# Reading a nanobody interface on CheB

An aspartate on a helix of the chemotaxis protein CheB, from an unclassified Variovorax, sits where several polar side chains of a nanobody meet. We explore this site by changing the nanobody, our binder, one residue at a time. All structures and outcomes here come from computation, with nothing measured in an assay.

Target: MRDLVVIGGSLAGLRRLCGLIDQLPSTFQAPILAVVHASPDRSASPVKLLGACTSLPVTYGAEGANPVAGRVYLAPGNQDLIVRSPGVLGLAAAGRSGPSTSPSASDRLFESAARACGPRVIGVLLAGGDVEGLDGLRAINAAGGIGVFEAAEDAEEAVHARTRSRAGGGGRHFPEAQYCLPLDDIAELLRQLVDGVDVTPA

Starting binder: DVQLVESGGGVVQPGGSLRLSCVASGYLSDDWVIGWYRQAPGKEREKVAHINSDGRTNYADSAKGRFTISRDESKNTVYLQMNSLRPEDTAAYYCRALDLEILELYWGQGTLVTVSS

Numbering runs sequentially along each chain, not by an antibody scheme. Each design is made from, and compared with, the best one so far, called the reference. Substitutions are always in the binder.

## Design 1: R56Q

Q: In CDR2, Arg56 forms salt bridges with target Asp22 and Asp184 and rests against Gln23. Does R56Q leave predicted binding unchanged?

A: No, it falls sharply, and no reliable pose emerges. Glutamine cannot form salt bridges, which this particular interface may depend on.

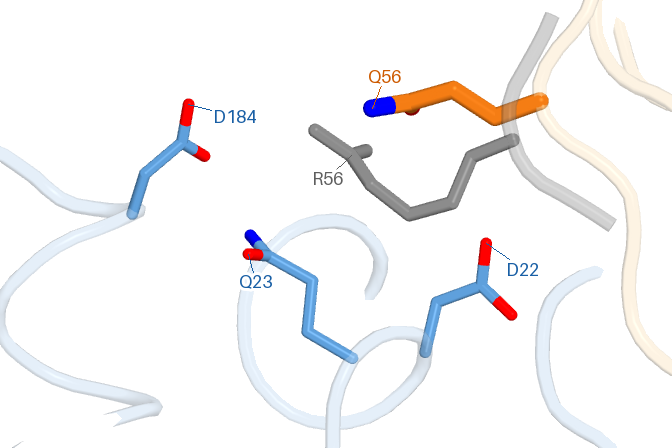
R56Q near target Asp22, Gln23 and Asp184, with the old side chain gray, the new one orange and target residues blue. Dashes in these pictures mark polar contacts in a single prediction; only those that persist from model to model count as bonds in the text.

## Design 2: L105F

Q: Leu105, in CDR3, nestles against target Ala44, Lys48 and Leu49. Tell me if L105F compromises modelled binding.

A: Yes, it does, and the binder's placement becomes uncertain. Phenylalanine is also hydrophobic, but its flat ring may fit less well.

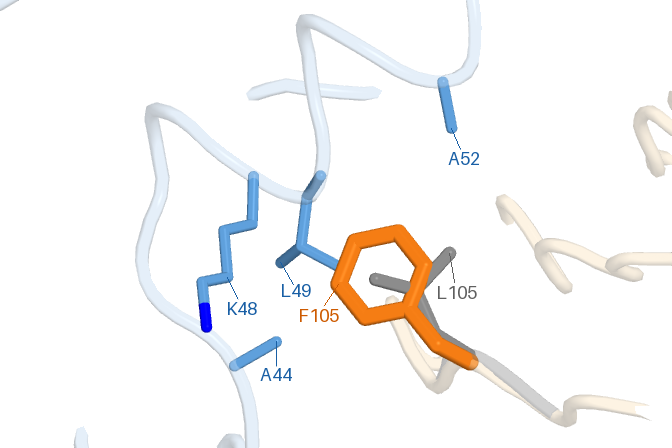
L105F, laid onto the earlier design's pose, near target Ala44, Lys48 and Leu49.

## Design 3: L100R

Q: CDR3's Leu100 lies against target Cys18. Could L100R give a tighter predicted hold?

A: No, a looser one, with no dependable pose. A long, charged side chain probably suits this nonpolar contact poorly.

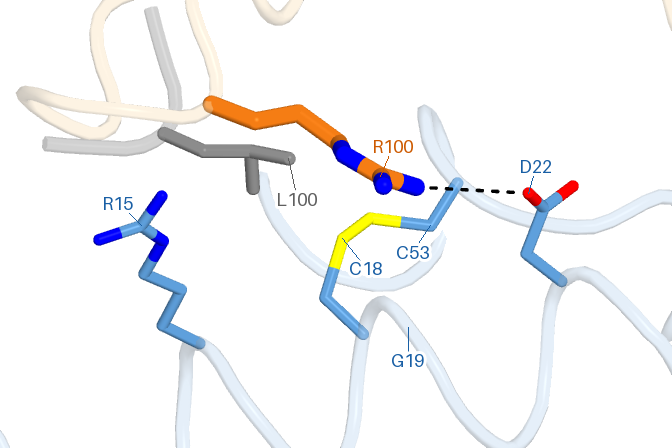
L100R near target Arg15, Cys18 and Asp22.

## Design 4: L103R

Q: Leu103, in CDR3, touches target Leu14, Arg42 and Leu49. Does L103R make the binder less effective in the model?

A: Yes, far less, and no convincing complex forms. Placing a positive charge near target Arg42 may cause repulsion.

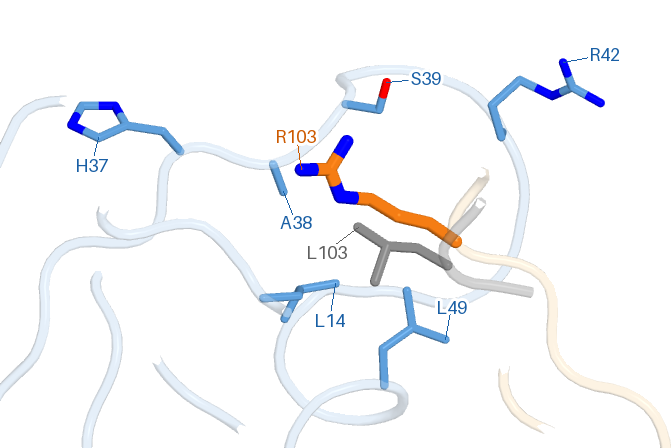
L103R near target Leu14, Arg42 and Leu49.

## Design 5: L103I

Q: Consider the same leucine, against target Leu14, Arg42 and Leu49. Would you estimate that L103I improves, impairs or maintains binding?

A: It is predicted to impair it greatly, leaving the pose unresolved. Isoleucine branches closer to the backbone, so shape may matter more here than hydrophobicity.

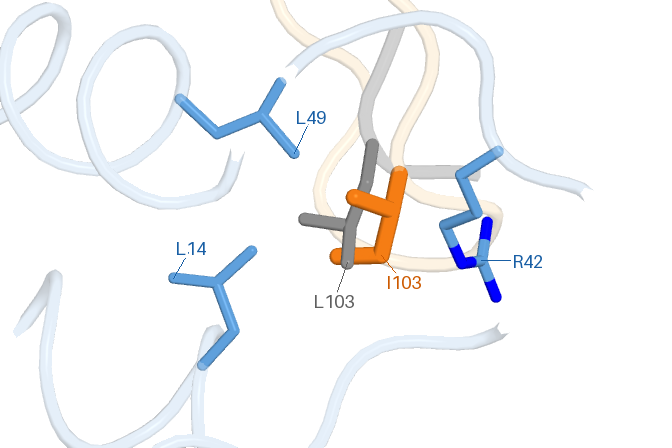
L103I near target Leu14, Arg42 and Leu49.

## Design 6: L103E

Q: Again we replace the leucine touching target Leu14, Arg42 and Leu49. Should L103E be avoided?

A: No, it greatly boosts predicted binding and becomes the reference. Glu103 lies against target Leu14, Ala38 and Ser39 and hydrogen-bonds to the Ser39 backbone. Its slender stem plausibly preserves packing while its carboxylate anchors to the loop.

The wider interface shifts too. Binder Val33 and Leu98 gain contact with target Cys53, and binder Leu100 with target Leu14. The binder loses His50's bond to the Cys53 backbone, Arg56's salt bridge with Asp22 and Glu101's packing against Arg15.

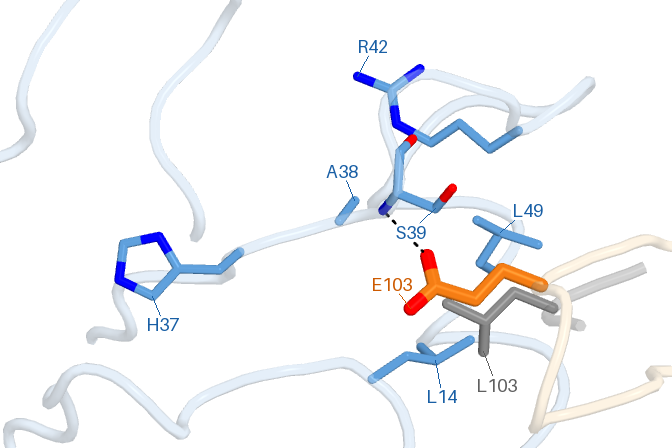
L103E near target Leu14, Ala38, Ser39 and Arg42.

## Design 7: I102V

Q: In the new reference, CDR3's Ile102 has no lasting target contact. Does I102V leave computed binding unchanged?

A: Yes, essentially, so the reference stays. Valine makes no lasting contact either, which probably explains why the trim matters little, although binder Glu103 slips off target Ala38.

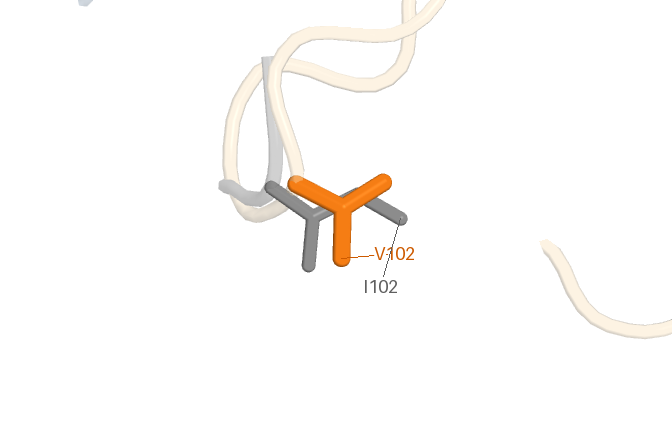
I102V, with no target residue close enough to draw.

## Design 8: L105N

Q: Leu105 now rests on target Lys48 and Leu49. Tell me if L105N compromises predicted binding.

A: Yes, severely. Asn105 trades that packing for a hydrogen bond from its backbone to target Ser43. Binder Lys47 and Arg96 gain bonds to the target backbone, but Leu98 loses target Cys53 and Glu103 loses Ala38. The added polar contacts apparently cannot replace the nonpolar fit.

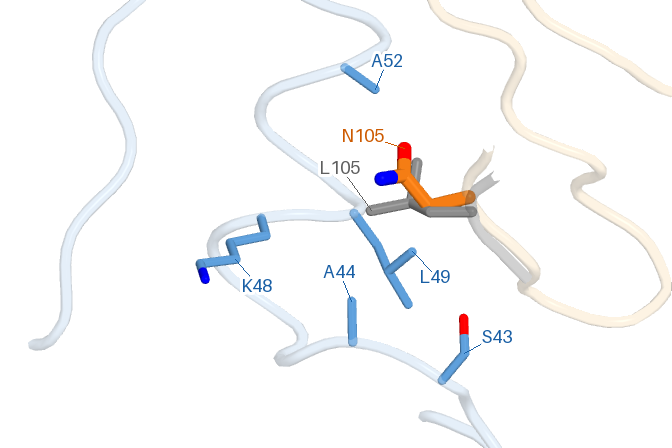
L105N near target Ser43, Lys48 and Leu49.

## Design 9: R96Q

Q: CDR3's Arg96 presses on target Ala52 and hydrogen-bonds to its backbone. Could R96Q tighten the modelled hold?

A: Yes, and this design becomes the reference, keeping L103E. Gln96 only grazes target Ala52, but binder Lys47 now bonds to that backbone. Binder Arg56 regains its salt bridge with Asp22, while Glu103 loses Ala38. Removing a bulky positive side chain may let the rest of the interface settle better.

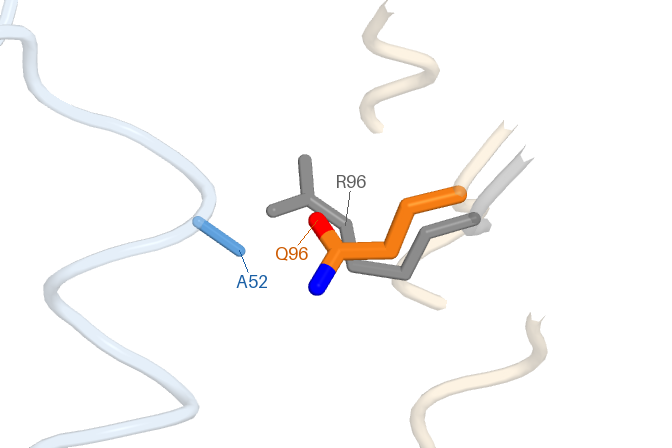
R96Q beside target Ala52.

## Design 10: L105V

Q: In this reference, Leu105 contacts target Ala44, Lys48 and Leu49. Does L105V render the binder less effective in the prediction?

A: Yes, less effective. Val105 makes only a hydrogen bond from its backbone to target Ser43. It is probably too short to reach the patch that leucine covers.

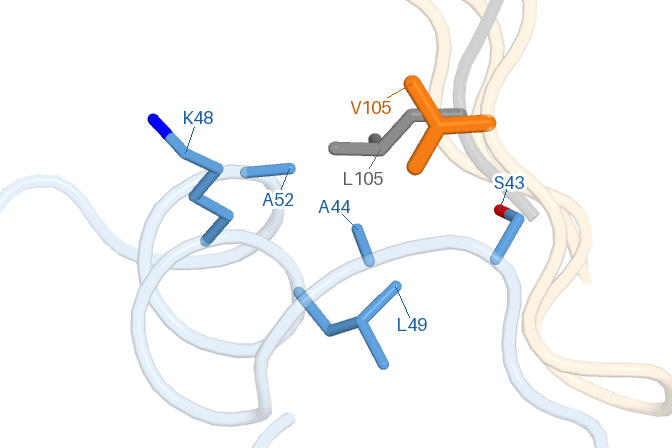
L105V near target Ser43, Ala44, Lys48 and Leu49.

## Design 11: L105W

Q: Starting again from leucine against target Ala44, Lys48 and Leu49, does L105W improve, impair or maintain binding?

A: It likely impairs it, according to the model. Trp105 keeps all those contacts, and its backbone and that of Glu103 bond to target Ser43. However, binder Leu98 loses target Ala52, and Glu104 loses its bond to Ser43. The large ring may disturb its neighbours.

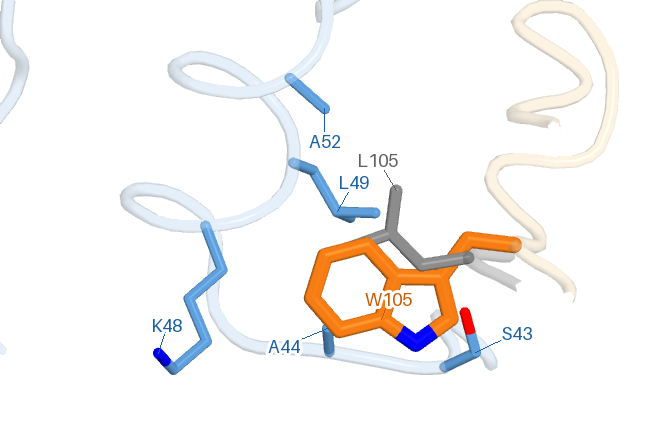
L105W near target Ser43, Ala44, Lys48 and Leu49.

## Design 12: L105D

Q: Leu105's contacts with target Ala44, Lys48 and Leu49 include a positively charged residue. Should L105D be avoided?

A: Yes, predicted binding drops. Asp105 merely brushes target Ser43, Ala44 and Leu49, with no salt bridge to Lys48. Binder Leu98 shifts from target Ala52 to Leu49, and Asn58 loses its bond to the Asp22 backbone. Lys48 seems to serve as a packing surface here more than as a charge partner.

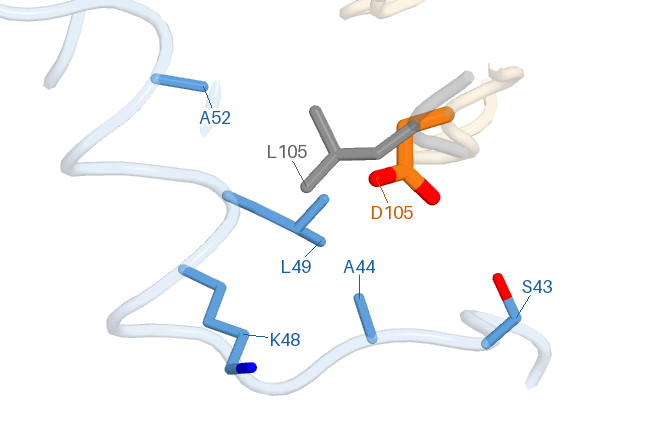
L105D near target Ser43, Ala44, Lys48 and Leu49.

## Design 13: R56V

Q: Arg56 currently pairs with target Asp22 and leans on Gln23. Does R56V leave modelled binding unchanged?

A: Yes, roughly, and the reference stays. Val56 has no persistent target contact, and binder His50 loses target Cys53. The contacts do not explain the contrast with R56Q, but that substitution preceded L103E and R96Q, which may make the arginine dispensable.

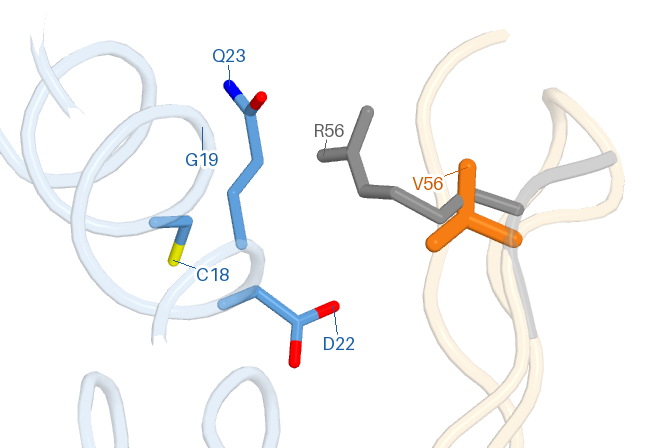
R56V near target Asp22 and Gln23.

## Design 14: E101Q

Q: CDR3's Glu101 now only skims target Arg15. Tell me if E101Q compromises computed binding.

A: No, it stays about the same, and we keep the reference. Gln101 has no regular contact, while binder Asp31 and His50 lose packing against target Arg15 and Cys53, respectively. The charge was probably contributing little.

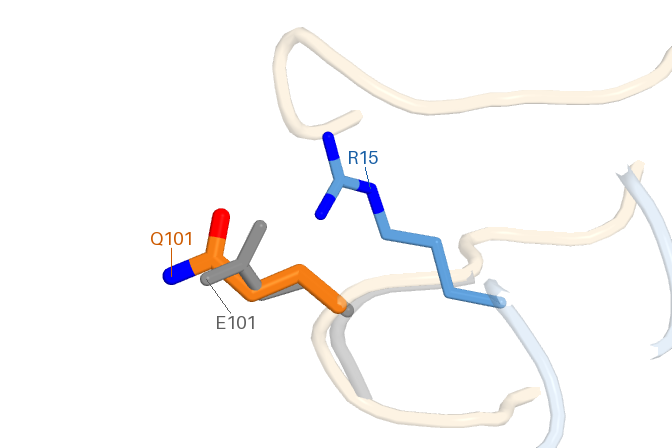
E101Q near target Arg15.

## Design 15: R56Y

Q: Return to Arg56, salt-bridged to target Asp22 and touching Gln23. Could R56Y give a tighter predicted hold?

A: No, the hold stays similar and the reference stands. Tyr56 lies against target Asp22 and bonds to its backbone, while binder His50 loses Cys53. Since valine does about as well, this position seems permissive in this reference.

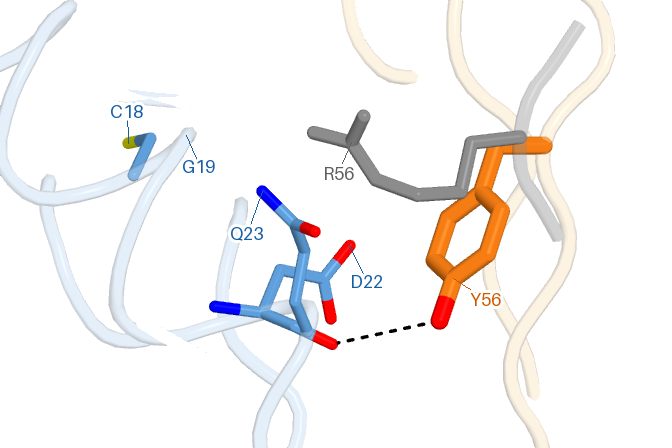
R56Y near target Asp22 and Gln23.

## Design 16: D31E

Q: In CDR1, Asp31 rests against target Arg15 and forms a salt bridge with it. Does D31E make the binder less effective in the model?

A: No, about equally effective, so the reference is retained. Glu31 keeps both interactions, though binder His50 loses target Cys53. Flexible Arg15 can presumably accommodate either length of acid.

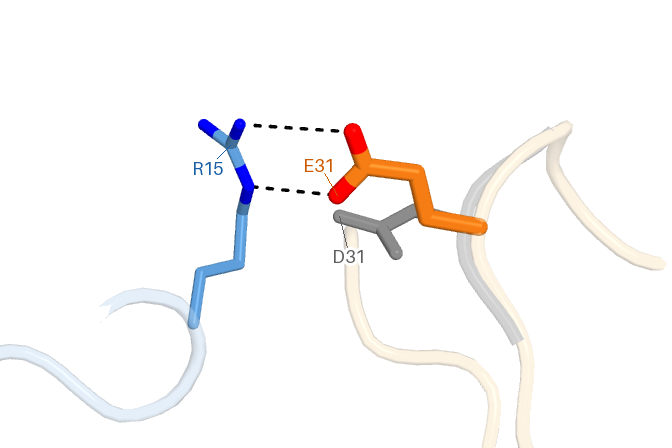
D31E beside target Arg15.

## The resulting binder

The best overall is design 9, carrying R96Q+L103E. Its predicted binding is far better than the starting binder's, and its interface is modelled with confidence.

Final binder: DVQLVESGGGVVQPGGSLRLSCVASGYLSDDWVIGWYRQAPGKEREKVAHINSDGRTNYADSAKGRFTISRDESKNTVYLQMNSLRPEDTAAYYCQALDLEIEELYWGQGTLVTVSS

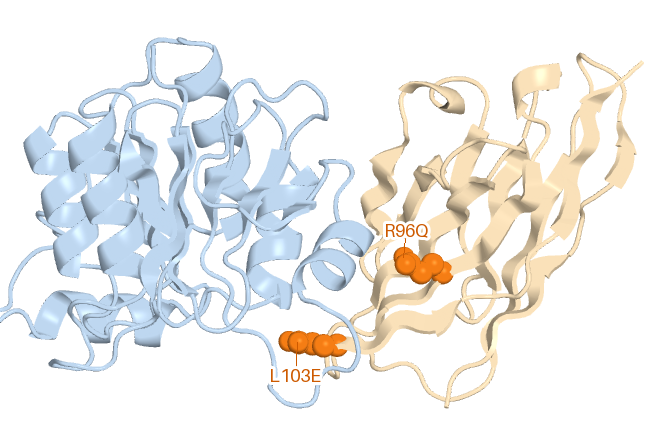
The final complex, with the target pale blue, the binder pale orange and side chains that differ from the start as orange spheres.

## What this target wants

The predictions favor glutamate at binder position 103, touching target Leu14 and Leu49 and bonding to the Ser39 backbone. They prefer leucine at 105, against Ala44, Lys48 and Leu49, and glutamine over arginine at 96. Binder Val33, Leu98 and Leu100 supply nonpolar contacts across target Leu14, Cys18, Ala52 and Cys53.

Polar contacts complete the modelled interface. Binder His50 and Asn58 bond to target Asp22, Glu104 to Ser43, and framework Lys47 to the backbone of Gly51, Ala52 and Thr54, though none of these binder residues was varied. Either acid at binder position 31 pairs with target Arg15. Positions 56, 101 and 102 tolerate the substitutions tried once Glu103 is present, although losing Arg56 is costly in the starting binder.

The predictions argue against arginine at 100 or 103, isoleucine at 103, and shorter, polar or aromatic replacements for Leu105.